A tryptophan, the only one in its chain, sits in a loop near the C-terminus of L-dopachrome isomerase from bdelloid rotifers. It belongs to a site that also takes in the N-terminal methionine and several helices and loops, and the binder modelled against that site is an antibody Fv. The structures and binding effects described here, however plausible, are computed predictions and have not been measured.

Target: MPYLTVQTNVADSQITNDFLKQLSAKVAQSLGKPETYVAVHVVAGQKLFFSGTNDPAAVMELTSIGLPTNKTASISKEIMSLFEEKLNIQTSRIYIKFTNIAGNMMGWDKGTF

Starting Fv: VH: EVQLVQSGAEVKKPGESLKISCKGSGYIFKGVEIGWVRQMPGKGLEWMGDIEPSLGKIYYSEKFKVQVTISADKSISTAYLQWSSLKASDTAMYYCARLNILESYAYDYWGQGTLVTVSS VL: DIVMTQTPLSLSVTPGQPASISCRSSQSVRYSSFFDRFHWYLQKPGQSPQLLIYEASDRFEGVPDRFSGSGSGTDFTLKISRVEAEDVGVYYCMQNVNNTPTFGQGTKVEIK

The predicted pose of the binder on its target:
């Protein structure tokens, strides 16, 4: 039930299948959720300004049922570190919006949780 | 609220088959697994297996995987535990419990138990 | 399988006094950097087990605050600050860090 969306101005070719595998596992580990329910969606090659420049940047939203709201600073660090390491995006140029939702607000398999 | 209602007590003879049920109501459908736990008379709790009803994925304890079959019918929110040939050593209380993978990762609600007695 | 070892196996407590139960796992039950897949249950006489503490230290809803859990990795403790008559029963620890849950042997708590 974790759902990470990422929009970034880095080139589409930098978003490899291996990177997506690592990102999916990182989201699961950081939230303490089984990877079975994790979705990650990265949209690259976007027009994106941060601090008035188009240097590498990303804007993200992480939505989850049962999001550990007392750990969002730590989750932010873990996700941002992966983008810094693998895509060379400075972490000061990354926003993550965290959204904690009730089970009945996330649809899956013809119903909700 | 979440409720797990198990089928009634059973008295059986060795060699007979048995299928007991655990019917869920409330939030049993998504983001949960249903586990079966054995408690022999005067003994502790033993995990037998879990089923994730939406995906049909089943996890068995190595001890029990050749002794029982776990299944579910998600259309009626019911999990099952089944023996093809009961033994006297199967005499025990059997609980079903909901594993909540949305938040706690714990068995947060338990059925009332099904007492199975196997004797000649 | 991960072996969960509880101590003591039996505990007799004067009402109003504290109680402490330990549980040790044969290997780490840490799921990730922030999460331990470790839980405490109480089975009162004649009843089904009930969840007390999940993820080592979080009280399940409706559980009185005299119950507290602590520990990480392999060593965990359940404390009851003041034992009441309704607290009698068998306490079980459980881990489920992988898809193979295991329970401790149980600790029977009685009133002296």
């Amino acid at each position: 039930m974790p759902y990470l969306t990422v929009q970034t101005n880095v080139a589409d070719s930098q978003i490899t299948n291996d990177f997506l595998k690592q990102l999916s596992a990182k989201v699961a580990q950081s939230l303490g959720k089984p990877e079975t329910y994790v979705a990650v969606h990265v949209v690259a090659g976007q027009k994106l300004f941060f601090s008035g420049t188009n240097d590498p940047a990303a804007v993200m939203e992480l939505t989850s049922i049962g999001l550990p709201t007392n750990k969002t600073a730590s989750i932010s660090k873990e996700i941002m570190s992966l983008f810094e390491e693998k895509l060379n995006i400075q972490t000061s140029r990354i926003y993550i919006k965290f959204t904690n939702i009730a089970g009945n607000m996330m649809g899956w398999d013809k119903g909700t949780f | 609220e979440v409720q797990l209602v198990q089928s009634g007590a059973e008295v059986k003879k060795p060699g007979e088959s048995l299928k007991i049920s655990c019917k869920g109501s409330g939030y049993i459908f998504k983001g949960v697994e249903i586990g079966w736990v054995r408690q022999m008379p005067g003994k502790g709790l033993e995990w037998m297996g879990d089923i994730e009803p939406s995906l049909g994925k089943i996890y068995y304890s190595e001890k029990f995987k050749v002794q029982v079959t776990i299944s579910a019918d998600k259309s009626i929110s019911t999990a099952y535990l089944q023996w093809s040939s009961l033994k006297a050593s199967d005499t025990a209380m059997y609980y079903c419990a909901r594993l909540n993978i949305l938040e706690s990762y714990a068995y947060d609600y338990w059925g009332q138990g099904t007492l199975v007695t196997v004797s000649s | 399988d991960i072996v969960m070892t509880q101590t003591p196996l039996s505990l007799s407590v004067t009402p109003g006094q504290p109680a402490s139960i330990s549980c040790r796992s044969s290997q780490s039950v840490r799921y990730s950097s922030f999460f331990d897949r470790f839980h405490w249950y109480l089975q009162k006489p004649g009843q089904s087990p009930q969840l007390l503490i999940y993820e080592a230290s979080d009280r399940f809803e409706g559980v009185p605050d005299r119950f507290s859990g602590s520990g990480s990795g392999t060593d965990f403790t359940l404390k009851i600050s003041r034992v009441e008559a309704e607290d009698v029963g068998v306490y079980y620890c459980m881990q489920n860090v992988n898809n193979t849950p295991t329970f401790g042997q149980g600790t029977k708590v009685e009133i002296k």

Binder residues carry HC or LC for the heavy or light chain and are numbered sequentially along each, without an antibody numbering scheme. Residues with no prefix belong to the target.

In the starting model, HC K30 of CDR-H1 lies along the target's C-terminal loop, while HC S54 and HC L55 of CDR-H2 meet its tryptophan, W108. Y37 is hydrogen-bonded to HC E52 and flanked by HC I101 of CDR-H3, and HC L102 nestles among M1, I65 and F113. CDR-L1 covers the stretch from Q29 to K33 and reaches across to P68, K71, S74 and E78. Each mutant is compared with its parent, the best design up to that point.

With HC I28S, predicted binding improves. The isoleucine in CDR-H1 makes no lasting contact, whereas the serine hydrogen-bonds to the backbone of T112 and rests against F113. A small hydroxyl group plausibly suits a chain end whose peptide groups are open to a partner. Elsewhere, HC L55 gains Y37 and HC E103 gains G66, although LC F34 lets go of E78. This mutant becomes the parent.

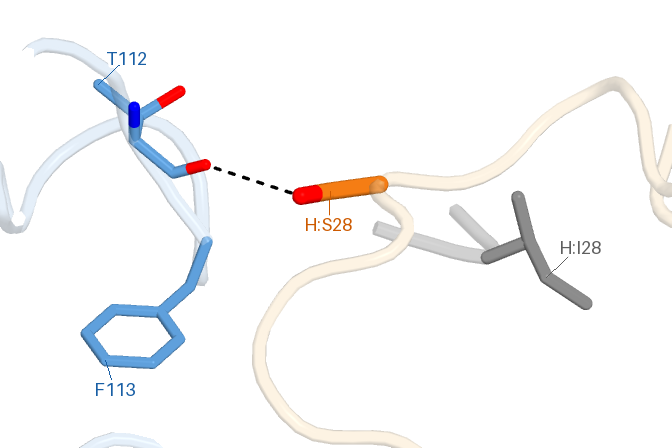
HC I28S beside target T112 and F113, with the old binder laid onto the new pose, the old side chain gray, the new one orange and target residues blue. Each close-up shows one of several predicted models, with close polar atoms joined by dashes; the text goes by what most predictions agree on, which may be fewer bonds.

The bottom line on HC S54Q + HC I101H is poorer predicted binding. The glutamine keeps W108 and adds a hydrogen bond to D109. The histidine, however, gives up the isoleucine's hold on Y37 and only grazes M1, K33 and P34. HC E52 and HC L55 also stop packing against Y37, so the loss around that ring probably outweighs the new bond, though the two edits are not tested separately.

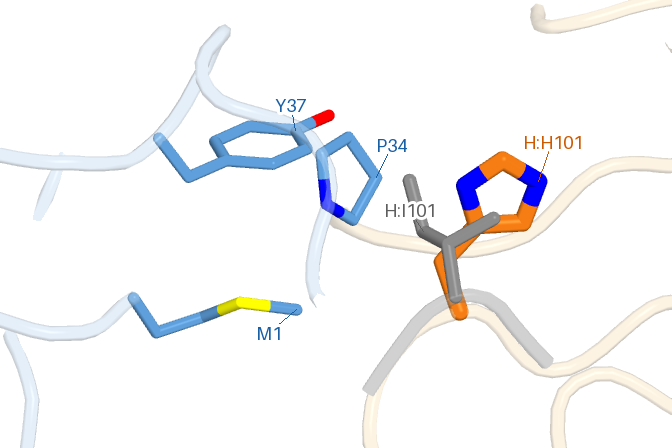
HC I101H with target M1, P34 and Y37.

For HC G31P + HC I101V, the computed call is far worse. In the parent, the glycine lightly brushes F113 and the isoleucine leans on Y37. The mutant cannot be placed reliably on the target, so there are no new contacts to interpret. Proline may restrict the backbone of CDR-H1, and valine may fall short of Y37, but both ideas are conjecture.

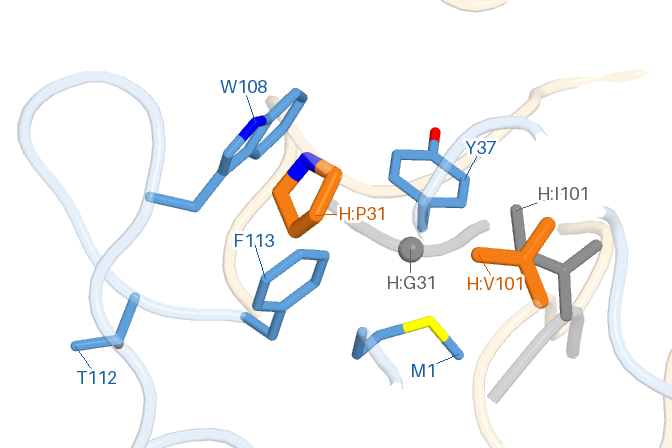
HC G31P + HC I101V with target M1, Y37, W108, T112 and F113.

In comparison to the parent, the binder carrying LC F34L + LC F35I shows a loss of predicted affinity. The leucine keeps S74 and trades K71 for E78. The ring of LC F35 lies against L31, G32, P68 and K71, whereas isoleucine merely skims the area. A new hydrogen bond from LC S33 to E78 and a salt bridge from LC E55 to K71 apparently do not repay the lost aromatic surface.

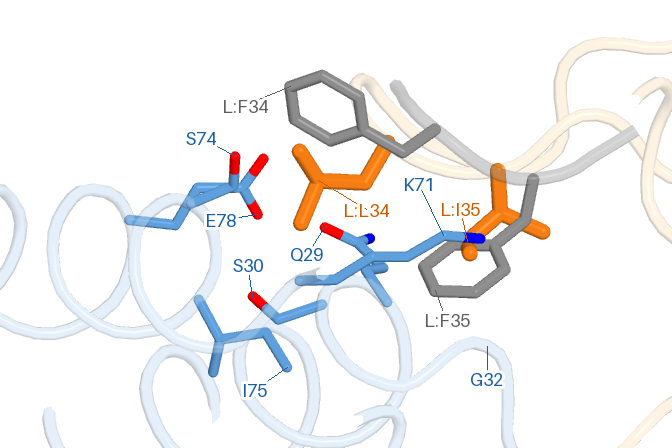
LC F34L + LC F35I with target residues including G32, K71, S74 and E78.

Following LC D58E, the Fv is predicted to bind about as strongly as before. The aspartate in CDR-L2 has no regular partner, and the longer glutamate only just reaches N70 and K71, while HC E52 loses its packing against Y37. So glancing a contact seems to be worth little, and the parent is retained.

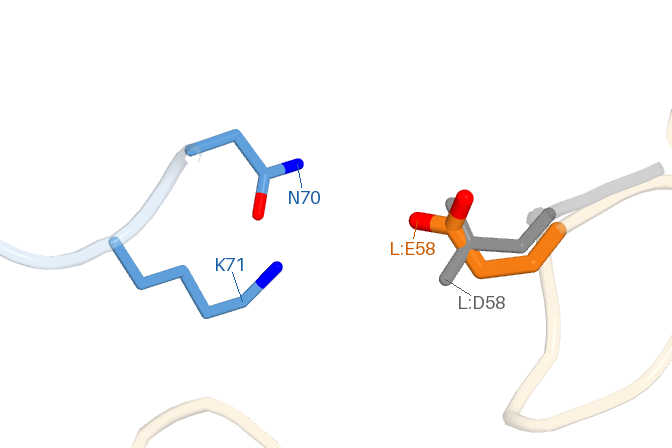
LC D58E with target N70 and K71.

With LC Y31E + LC S32N, predicted binding weakens. The tyrosine covers G32 and K33 and hydrogen-bonds to the K33 backbone, but glutamate finds no stable contact. The asparagine stays against Q29 without the serine's bond to its backbone. CDR-H3 also loses packing against K33, P34 and Y37, which suggests that changes in CDR-L1 can unsettle the other chain.

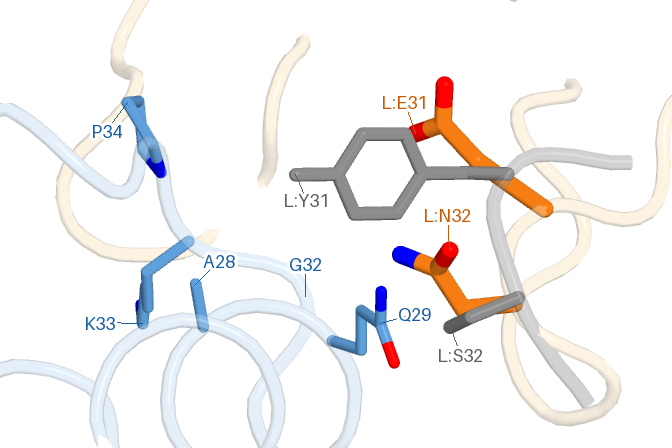
LC Y31E + LC S32N with target A28, Q29, G32, K33 and P34.

The bottom line on LC Y31L is poorer binding in the model. Leucine is hydrophobic, yet it scarcely reaches G32 and has no hydroxyl to offer the K33 backbone. This single edit shows that the tyrosine matters to the prediction in its own right. Glycine leaves the target's main chain exposed, and a flat ring probably covers such a surface better than a branched side chain does.

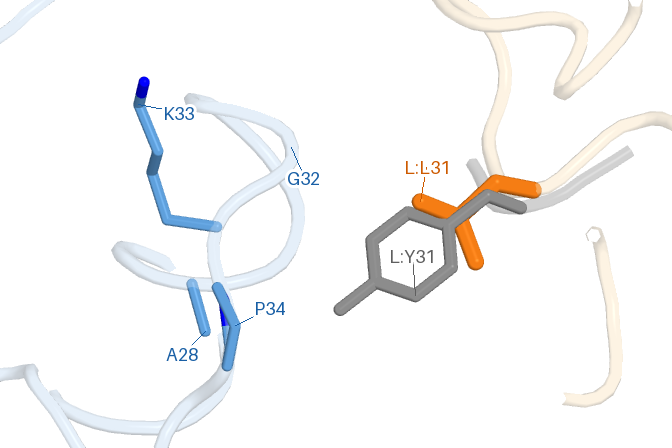
LC Y31L with target A28, G32, K33 and P34.

For HC G31S + LC R37S, the predicted call is far worse. The edits replace the glycine near F113 and the arginine that hydrogen-bonds to the G32 backbone, a distance serine is unlikely to span. No trustworthy complex emerges, so contacts cannot apportion the loss. Both mutants that replace HC G31 fare this way, which casts suspicion on that change, but each carries a second edit.

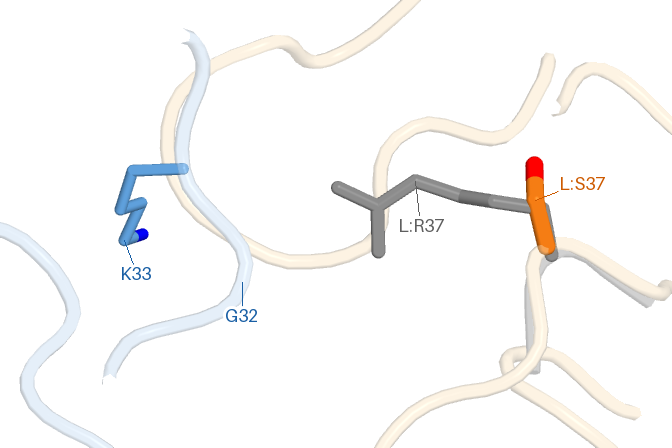
LC R37S with target G32 and K33.

Compared with the parent, the binder carrying LC Y31S + LC F34Y shows a loss of computed affinity. The serine keeps none of the original tyrosine's contacts with G32 and K33. LC Y34 makes a backbone hydrogen bond with K71 but lacks the phenylalanine's packing against K71 and S74, and LC S32 loses its bond to Q29. Again, a new polar contact appears insufficient to offset what is surrendered.

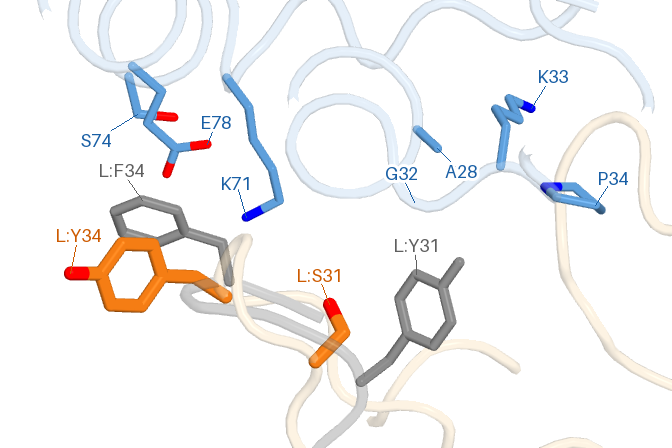
LC Y31S + LC F34Y with target residues including G32, K33, K71 and S74.

Following HC L55F, the Fv is expected to bind about as strongly as its parent. Phenylalanine sits against Y37 and W108 just as leucine does, while HC E52 ceases to pack against Y37. The space beside these two aromatic residues seems to accept either hydrophobic side chain. The parent stays unchanged.

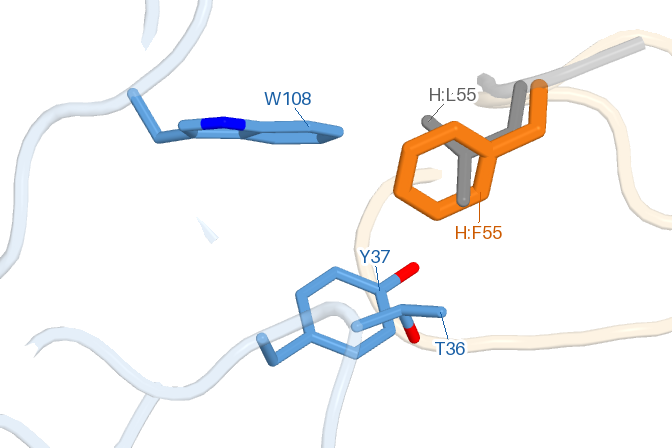
HC L55F with target T36, Y37 and W108.

With HC L55F + HC S104T, modelled binding improves. The phenylalanine again meets Y37 and W108, and neither serine nor threonine at HC position 104 holds a target contact. The gains appear in CDR-L1, where LC S33 hydrogen-bonds to E78 and the Q29 backbone and LC F34 regains E78. Meanwhile, HC Y105 loses packing against K33 and P34, as HC E52 does against Y37. Since HC L55F alone is neutral, the threonine makes the difference, at least alongside phenylalanine. Its branched side chain may shape CDR-H3 and shift how the Fv sits, but no direct contact explains the effect. Both edits are carried forward.

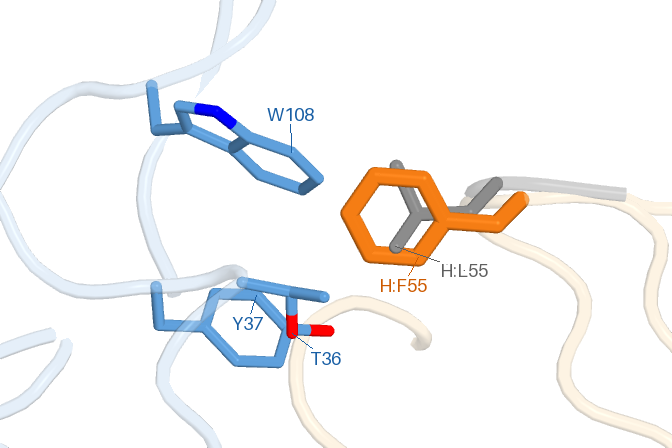
HC L55F, in the mutant that also carries HC S104T, with target T36, Y37 and W108.

The bottom line on HC L102M + LC D58E is improved predicted binding. Methionine keeps the leucine's contacts with M1, I65 and F113 and its backbone hydrogen bond with K33, and its flexible chain may fit that hydrophobic cluster more closely. The glutamate now hydrogen-bonds to N70. LC D58E was neutral in an earlier parent, but it lacked this bond there, so either edit or both may be responsible. The pair passes into the new parent.

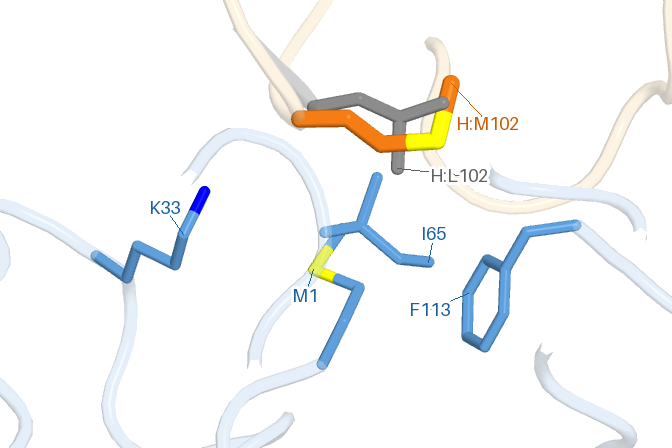
HC L102M with target M1, K33, I65 and F113.

For HC I101T + LC Y31M, the computed call is far worse. Threonine leaves Y37 and only brushes M1 and K33. Methionine makes faint contact with G32, where the tyrosine covered both G32 and K33, and LC S33 loses its bond to Q29. Loosening both chains at once may account for the size of the drop.

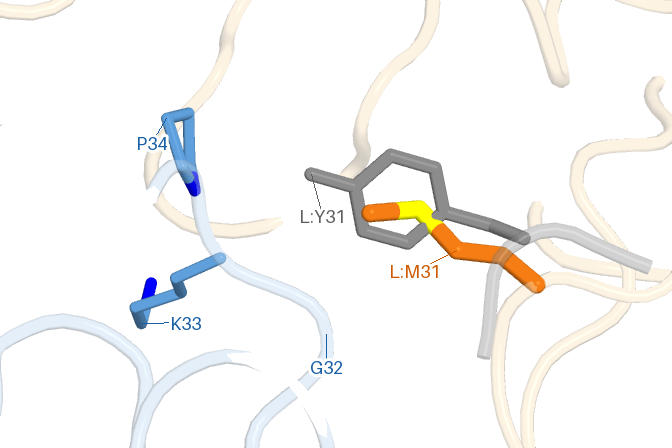
LC Y31M with target G32, K33 and P34.

In comparison to the parent, the binder carrying LC Y31R + LC F35I shows a large loss of predicted affinity. Arginine just grazes G32 and K33, while isoleucine skims S30 through G32 and no longer reaches P68 or K71. The bonds from LC S32 and LC S33 to Q29 disappear, as does one from HC Y105 to K33, and new heavy-chain contacts with P34 and T36 do not compensate. The two rings probably help position the neighboring serines as well as covering the target.

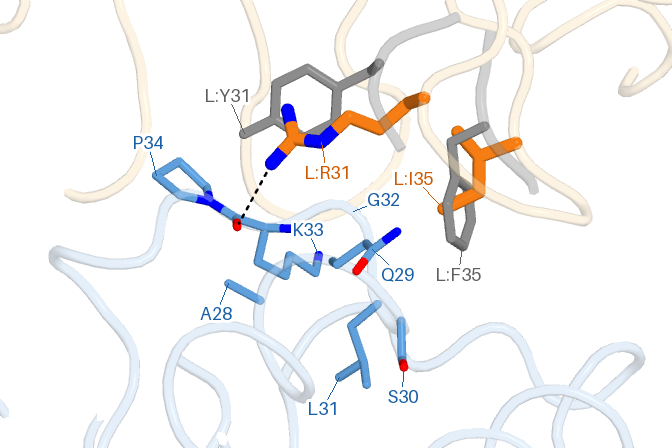
LC Y31R + LC F35I with the target stretch from A28 to P34.

The best design of the series carries HC I28S + HC L55F + HC L102M + HC S104T + LC D58E. It is predicted to bind far better than the starting Fv, and its interface is modelled with confidence.

Final Fv: VH: EVQLVQSGAEVKKPGESLKISCKGSGYSFKGVEIGWVRQMPGKGLEWMGDIEPSFGKIYYSEKFKVQVTISADKSISTAYLQWSSLKASDTAMYYCARLNIMETYAYDYWGQGTLVTVSS VL: DIVMTQTPLSLSVTPGQPASISCRSSQSVRYSSFFDRFHWYLQKPGQSPQLLIYEASERFEGVPDRFSGSGSGTDFTLKISRVEAEDVGVYYCMQNVNNTPTFGQGTKVEIK

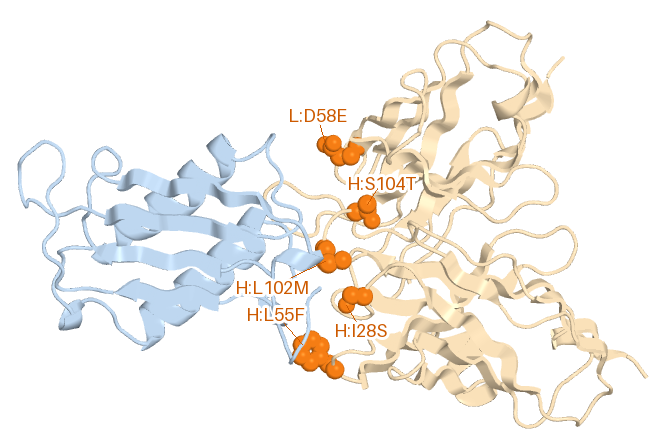
The whole final complex, with the target pale blue, the binder pale orange and the side chains that differ from the start shown as orange spheres.

Against this target, the predictions favor aromatic cover around G32, supplied by LC Y31 and LC F35, with LC F34 extending it toward K71, S74 and E78. On the heavy chain they favor hydrophobic side chains: isoleucine at HC 101 against Y37, leucine or phenylalanine at HC 55 against Y37 and W108, and methionine or leucine at HC 102 among M1, I65 and F113. Polar groups complete the fit, with HC S28, LC S32, LC S33 and LC R37 bonding to the target's backbone, LC E58 reaching N70 and HC K30 lying along the C-terminal loop. Threonine at HC 104 appears to help indirectly.

The predictions disfavor replacing LC Y31, the one loss traced to a single edit. On the weaker evidence of paired edits, they also disfavor shorter or more polar residues at HC 101, aliphatic substitutes for the CDR-L1 phenylalanines, and changes to HC G31 or LC R37. Throughout, new hydrogen bonds accompany better predicted binding only where the aromatic cover of CDR-L1 and the hydrophobic contacts with Y37 stay in place.